# Shaping a minibinder against a DUF167 protein

The target was a DUF167 domain-containing protein from the Patescibacteria group: MYLKILVTPHAKKETLKEIGNNRLQISVKERAERNMANSRVRELVSEHLKVPLTGVRIISGHQNPSKMISVADKYLG

The starting design was an 86-residue minibinder: QLSLEEIARRFDASRDEDVRWLARQVRRWLAVNGGGGPPPPDPYNPELPTIEKLLNAANIIAVDAPPELREAMAQARRHLERLARQ

Predicted complex (target, then binder):
Amino acid sequence: MYLKILVTPHAKKETLKEIGNNRLQISVKERAERNMANSRVRELVSEHLKVPLTGVRIISGHQNPSKMISVADKYLG
Amino acid sequence: QLSLEEIARRFDASRDEDVRWLARQVRRWLAVNGGGGPPPPDPYNPELPTIEKLLNAANIIAVDAPPELREAMAQARRHLERLARQ
């Protein structure tokens, strides 16, 4: 399963909102640098979908607020 | 009407990172299913895409696709929909 996410780094609070069509809006407190925001985004998606962190990968947009994420099908219901 | 190969070439020239990513996955699928050659490696995407996953990705990316690629994206989605039904 692929998801498109729009990430706001360095936010005041963490949020995750489904906006339909396999798209999420996510805010994290971490800064964008040094993969800190990326690591927290993976954790939030893992928690939201109840899948292991190793099953959540950023596959496009590592340095971009707009990212593609892959969730391993074997952990999905 | 463009072939998936021609569409992938156009996508590969895009400034949009997601569109270029889709082009790579389409080429990887075509290598395995169209020519028997080894797919190009992709360290961020070690698993080969299925046609259903390509269609899912294309549908997601199409929402924000650059206007100049709108028709090419629509043709790509139609090709993938047809292939998914086979």
């Amino acid at each position: 399963m692929y998801l498109k996410i729009l990430v706001t780094p360095h936010a005041k609070k963490e949020t995750l909102k489904e906006i339909g069509n396999n798209r999420l809006q996510i805010s994290v407190k971490e800064r964008a640098e040094r993969n800190m925001a990326n690591s927290r985004v993976r954790e939030l998606v893992s928690e939201h979908l109840k899948v292991p962190l190793t099953g959540v990968r950023i596959i496009s947009g590592h340095q971009n607020p707009s990212k593609m994420i892959s969730v391993a099908d074997k952990y999905l219901g | 009407q463009l072939s998936l190969e021609e569409i992938a070439r156009r996508f590969d020239a895009s400034r949009d990172e997601d569109v270029r990513w889709l082009a790579r996955q389409v080429r990887r699928w075509l290598a395995v299913n169209g020519g028997g050659g080894p797919p190009p490696p992709d360290p961020y995407n070690p698993e080969l895409p299925t046609i259903e996953k390509l269609l899912n990705a294309a549908n997601i990316i199409a929402v924000d696709a650059p206007p100049e690629l709108r028709e090419a994206m629509a043709q790509a989605r139609r090709h993938l929909e047809r292939l998914a039904r086979q």

The site lay mostly on the target's strands. Tyr2, Ile59 and Met68 offered nonpolar surface, Lys4, Arg23, Arg57 and Asp73 offered charges, and Ser60 led into a loop bearing Gly61, His62 and Asn64. The binder met this surface with helices 2 and 3 and the loop between them.

Every structure and binding outcome here was predicted from a modelled interface, not measured. Each candidate was made from the best design so far, which we'll call the parent.

## The binder's loop and helix 3

We began with N45E+P46S+N56Y+D64A. The binder's Asn45 and Pro46 rested on target Ile59 and Arg57, its Asn56 hydrogen-bonded to the backbone of target Tyr2, and its Asp64 paired with target Arg23. The candidate's predicted affinity was about the same as the parent's, so the parent stayed. The new Tyr56 bonded to target Asn22, but the loop contacts faded and the salt bridge vanished. Gains and losses may have cancelled.

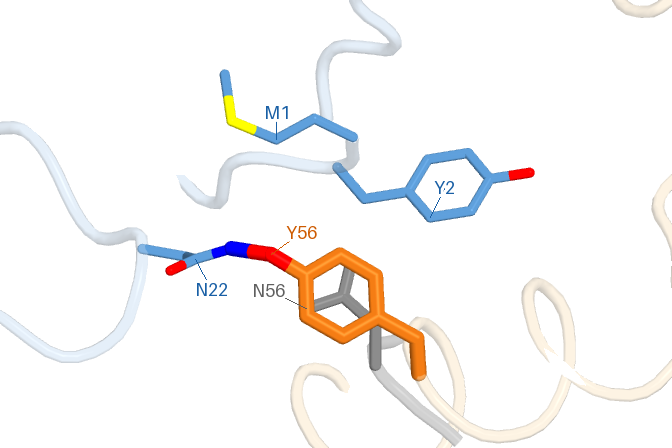
N56Y is shown with the old side chain gray, the new one orange, and target Met1, Tyr2 and Asn22 blue. Here and below, any dashes link polar atoms that lie close in one sampled model; only those that persist from model to model count as bonds in the text.

Next came Y44D+N56Q, replacing a tyrosine that lay against target His62 and the asparagine bonded to target Tyr2. Set against the parent, the candidate was predicted to bind tighter, and both substitutions were carried forward. Binder Asp44 made a backbone hydrogen bond to target Arg57, while Gln56 kept the asparagine's bond. An acid may have suited this basic neighbourhood, though either substitution could have been responsible.

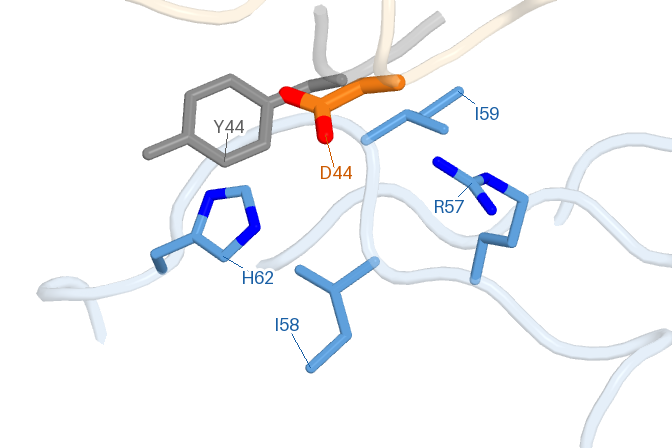
Y44D is shown beside target Arg57, Ile59 and His62.

N45H+V63E changed an asparagine that now only grazed target Tyr2 and a valine resting on target Arg23. The pair made the design bind better in the model, and it became the parent. Binder His45 hydrogen-bonded to target Tyr2 and packed against both it and Ile59. Binder Glu63 stayed against target Arg23, adding a salt bridge to it and a hydrogen bond to target Asn21. Both new residues combined packing with polar bonds, which plausibly helped.

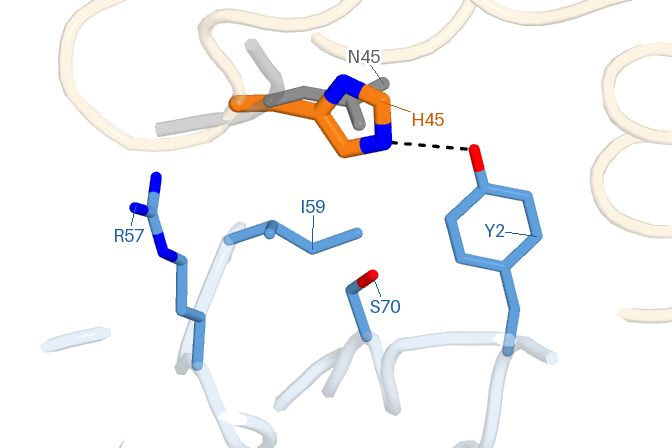
N45H appears with target Tyr2, Arg57, Ile59 and Ser70.

## Around the target's His62 loop

In E17D+E68H+A76L+H79D, only binder Glu17 had steady target contacts, hydrogen bonds with Ser60 and the Gly61 backbone. The result was a tighter predicted binder, and all four substitutions entered the parent. Binder Asp17 kept the bond to target Ser60, lay against Gly61 and bonded to Asn64, while binder Asp44 gained a bond to target His62. The shorter acid may have fitted this loop better, although the three helix 4 changes, still out of contact, could also have contributed.

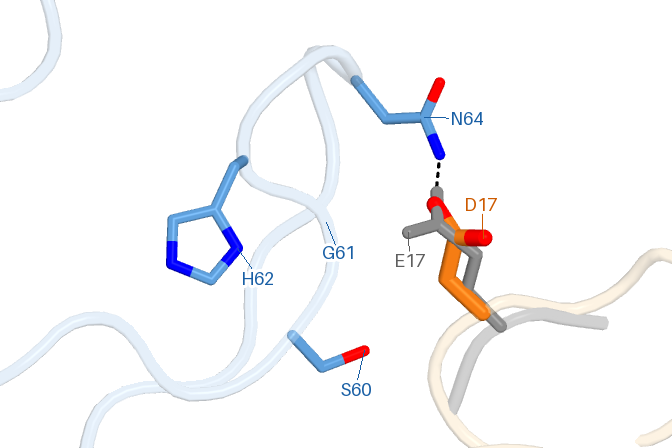
E17D is drawn against target Ser60, Gly61, His62 and Asn64.

D17T+D44Q replaced both binder aspartates that held this target loop, one at Gly61 and Asn64, the other at His62. It was predicted to leave a poorer binder than the parent. The new Thr17 still bonded to target Ser60 and Asn64, but no longer lay against Gly61, and binder Gln44 only skimmed the surface. Losing the close fit, the negative charges or both may have mattered.

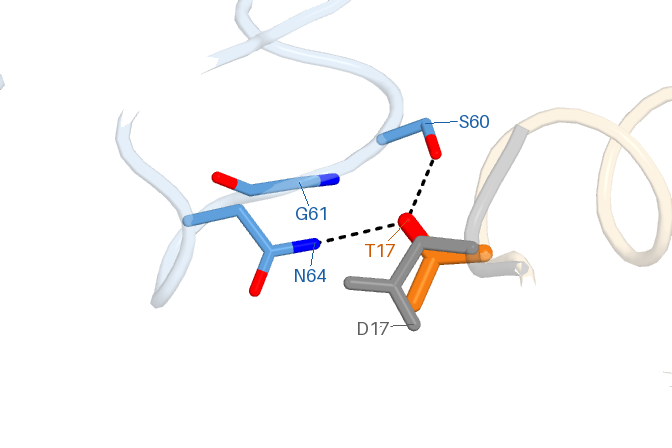
D17T is shown near target Ser60, Gly61 and Asn64.

D17E+W29Y+E63P+P67E changed binder Asp17 at the target loop, the glutamate holding target Asn21 and Arg23, and two residues without steady contacts. Predicted affinity fell below the parent's. Binder Glu17 kept only its backbone bond to target Ser60, binder Pro63 hardly reached target Arg23, and the bond to target His62 disappeared. The loss probably reflected weaker polar contacts in both regions.

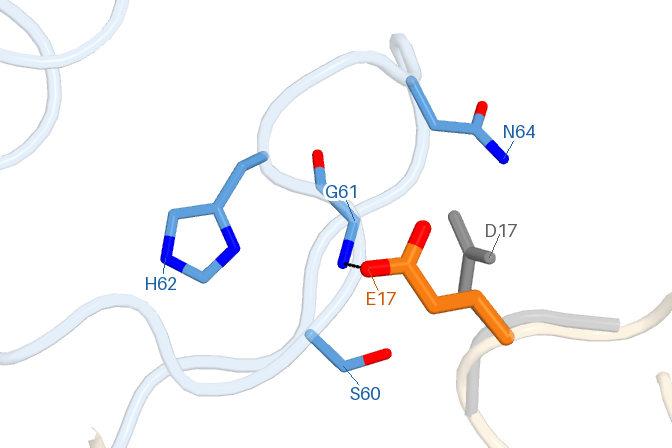
D17E appears beside target Ser60, Gly61, His62 and Asn64.

E5R+D44Y altered a helix 1 glutamate with no steady contact and the aspartate bonded to target His62. Compared with the parent, this candidate was computed to bind more weakly. The restored tyrosine lay on the histidine without hydrogen-bonding to it. That suggested a preference for aspartate at binder position 44, although the charge reversal in helix 1 was not tested separately.

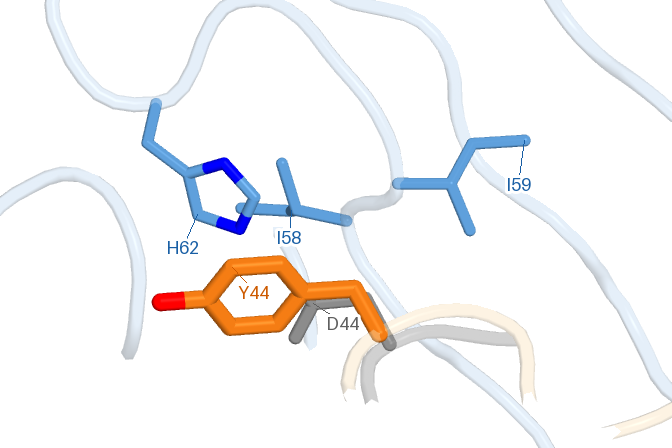
D44Y is drawn with target Ile58, Ile59 and His62.

## The target's Tyr2 and its flanks

Q56G+I61P replaced helix 3 residues that bonded to the backbone of target Tyr2 and leaned on target Met68. The prediction was for far worse binding. The model could not place this binder with confidence, so there were no new contacts to read. Glycine and proline both tend to destabilize helices, and they may have disrupted the one carrying much of the interface.

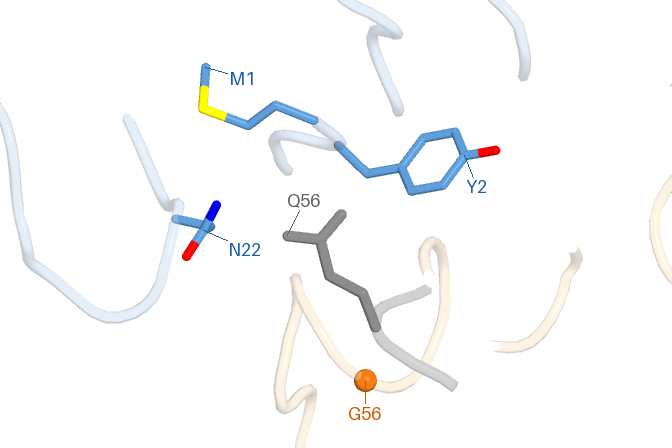
Q56G is shown near target Met1, Tyr2 and Asn22, with the candidate laid onto the parent's pose.

With A57L+E63Q, we turned to the small alanine against target Tyr2 and the glutamate paired with target Arg23. The result was a much looser predicted binder. Binder Gln63 hydrogen-bonded to the arginine but could not form a salt bridge. Binder Leu57 still touched the tyrosine, while binder Trp21 lost contact with it. Extra bulk may have crowded a snug junction, compounding the lost charge.

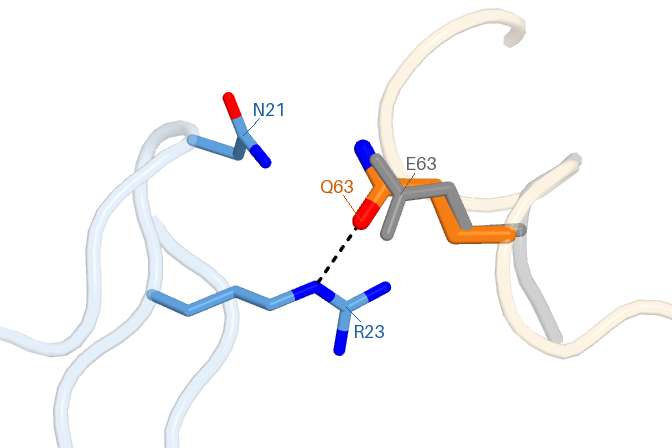
E63Q appears with target Asn21 and Arg23.

D17E+E63P revisited the binder acids facing target Asn64 and Arg23, this time with no other changes. It was expected to leave the binder poorer than its parent. Binder Glu17 reached target Ser60 and Asn64 but did not settle on Gly61, the proline gave up the salt bridge, and the bond to target His62 was lost. These two substitutions were therefore enough for a predicted loss without W29Y or P67E.

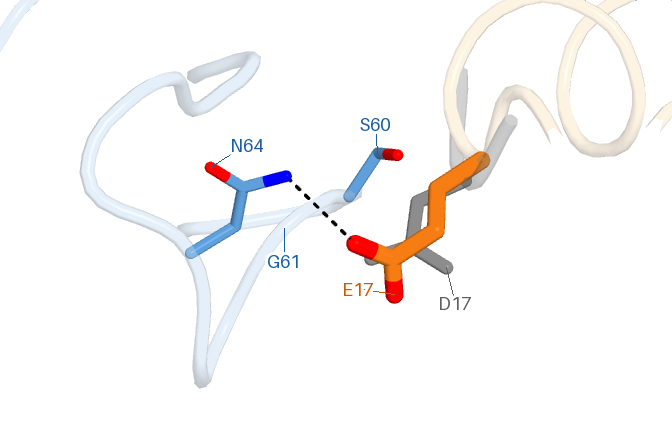
D17E is shown against target Ser60, Gly61 and Asn64.

D17E+W29Y+P46D+K53S changed binder Asp17 and the noncontacting Trp29, along with the proline on target Arg57 and the lysine that lay on target Tyr2 and paired with Asp73. Modelled affinity was far lower than the parent's. Binder Asp46 and Ser53 only brushed the target, and binder Glu17 missed target Asn64. Salt bridges to target Asp73 and Lys4 also went, so several losses probably added up.

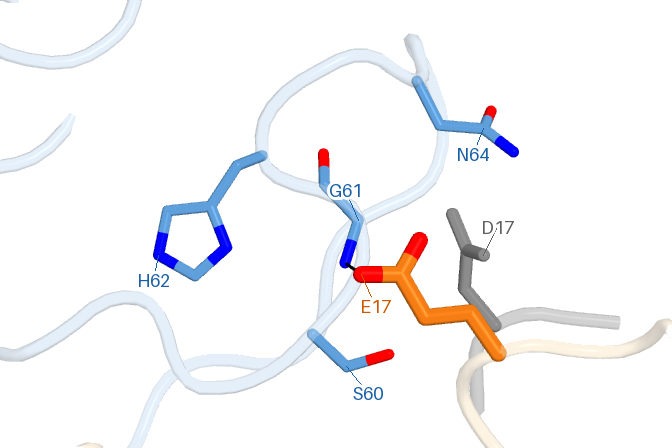
D17E is drawn near target Ser60, Gly61, His62 and Asn64.

W21M+D44P+A58V+E63P replaced the tryptophan spanning target Tyr2, Ile59 and Ser60, the acids facing target His62 and Arg23, and an alanine with no steady contact. Against the parent, the candidate was predicted to bind far more weakly. Binder Met21 touched target Ile59, Ser60 and Met68, but both it and binder His45 were now off target Tyr2. Neither proline kept the acid's side-chain bonds, and binder Glu47 approached the like charge of target Asp73. Uncovering the tyrosine was plausibly one cost among several.

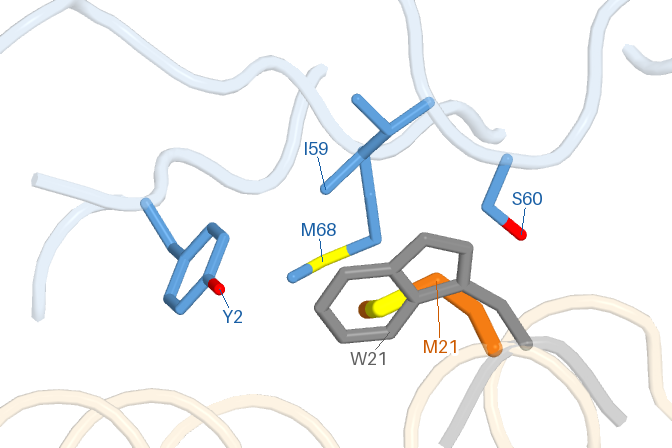
W21M appears among target Tyr2, Ile59, Ser60 and Met68.

## The target's Ser60 and nearby polar contacts

D17L+E63A put nonpolar residues in place of the binder acids at the target's loop and at its Arg23. In the model, this made binding worse. Binder Leu17 merely rested on target Asn64, Ala63 in the binder made little contact, and binder Asp18 lost its backbone bond to target Ser60 and its contact with Met68. Nonpolar surface apparently could not stand in for the polar bonds.

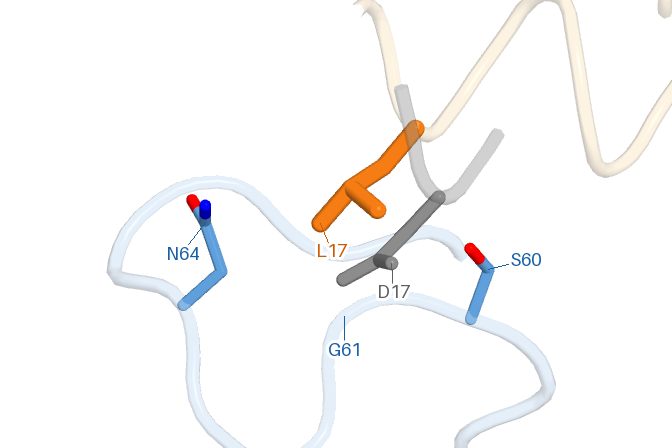
D17L is shown beside target Ser60, Gly61 and Asn64.

D17E+A65P lengthened the acid at target Ser60, Gly61 and Asn64 and changed a binder loop alanine with no steady contact. The outcome was a looser predicted binder. The new glutamate held only target Ser60, while binder Ile61 left target Met68 and binder Asp64 left target Lys4. The longer acid may have fitted poorly, or the proline may have disturbed the end of helix 3.

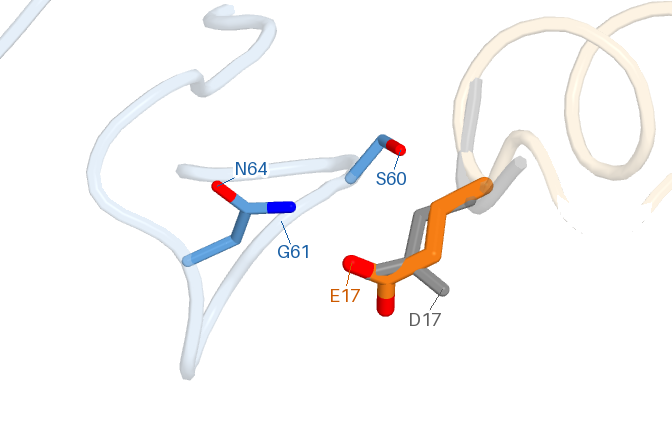
D17E appears with target Ser60, Gly61 and Asn64.

D18N+H45F replaced the aspartate engaging target Lys4, Ser60 and Met68, and the histidine on target Tyr2 and Ile59. It was predicted to leave a poorer binder. Binder Asn18 hydrogen-bonded to target Ser60, Ser66 and the Met68 backbone but had no salt bridge. Binder Phe45 kept the packing without the hydrogen bond to the tyrosine. Similar shapes seemingly did not make up for the missing charge and polar ring.

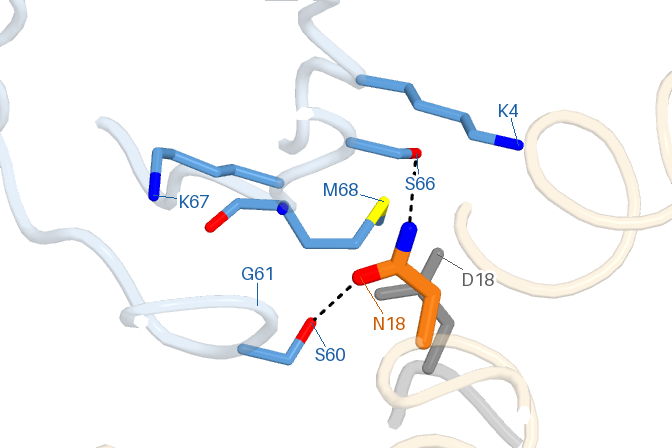
D18N is drawn among target Lys4, Ser60, Ser66 and Met68.

D17E+H45N restored the starting residues in place of the aspartate at the target loop and the histidine on target Tyr2 and Ile59. Computed affinity was far below the parent's. Binder Glu17 bonded only to the backbone of target Gly61, binder Asn45 scarcely met the histidine's partners, and the bond to target His62 went too. Loosening two patches together may explain the size of the drop.

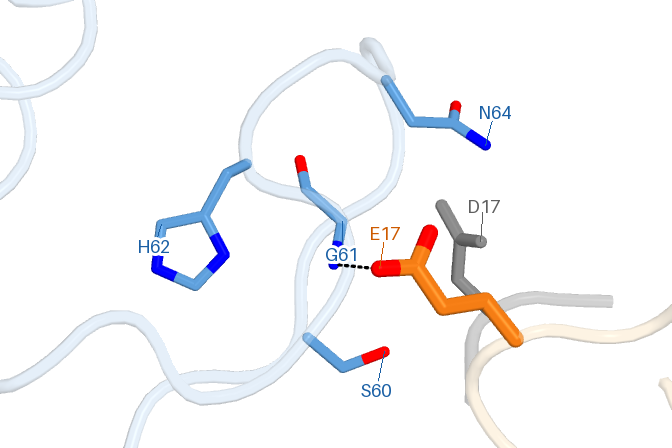
D17E is shown with target Ser60, Gly61, His62 and Asn64.

D17E+H45E+K53Q+N59D changed that same aspartate and histidine, the lysine on target Tyr2 and Asp73, and a noncontacting asparagine. The candidate was predicted to bind more weakly, and the parent stayed. Binder Glu45 hydrogen-bonded to target Tyr2 and Ser70 but left Ile59, binder Gln53 made only a hydrogen bond to target Asp73, and binder Glu17 held only target Ser60. The new bonds probably fell short of replacing the lost packing and charge pairing.

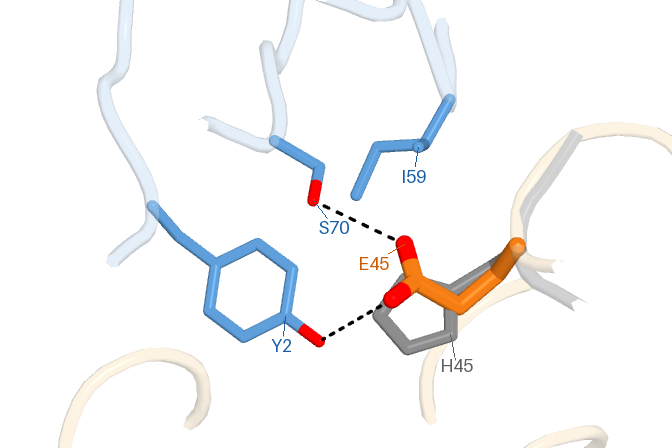
H45E appears beside target Tyr2, Ile59 and Ser70.

## The whole interface

The best design carried E17D+Y44D+N45H+N56Q+V63E+E68H+A76L+H79D. Its interface was modelled with confidence, and it was predicted to bind far better than the start.

Its sequence was: QLSLEEIARRFDASRDDDVRWLARQVRRWLAVNGGGGPPPPDPDHPELPTIEKLLQAANIIAEDAPPHLREAMAQLRRDLERLARQ

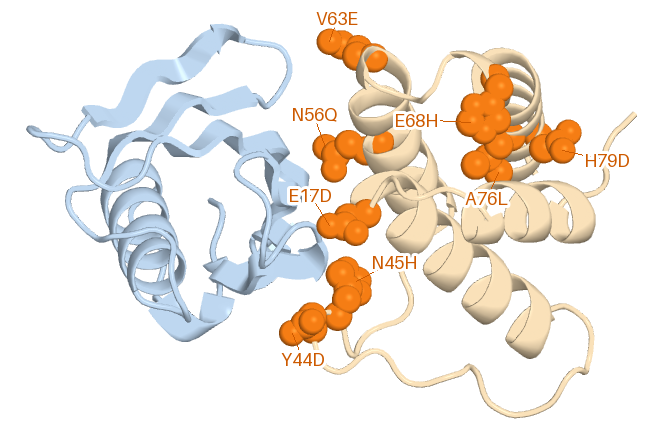
The final complex is shown with the target pale blue, the binder pale orange, and side chains that differ from the start as orange spheres.

So what did this target want? Substitutions always came in groups, so the preference at any single position remained an inference. Around target Tyr2, the predictions favored a close-fitting set of binder side chains: a broad aromatic Trp21, a His45 that both packed and hydrogen-bonded, a small Ala57, and a Gln56 reaching the target backbone. Binder Lys53 joined that set while pairing with target Asp73. Binder Ile60 and Ile61 covered target Met68, and binder Pro46 rested on target Arg57.

Around that centre, the predictions favored acids of particular lengths. Short aspartates at binder positions 17 and 44 suited the target's stretch from Ser60 to Asn64, while binder Asp18, Glu63 and Asp64 matched the charges of target Lys4 and Arg23. The predictions went against candidates that lengthened binder Asp17, removed these charge pairs from the best design, crowded or uncovered target Tyr2, or put glycine or proline into the binder's helix 3.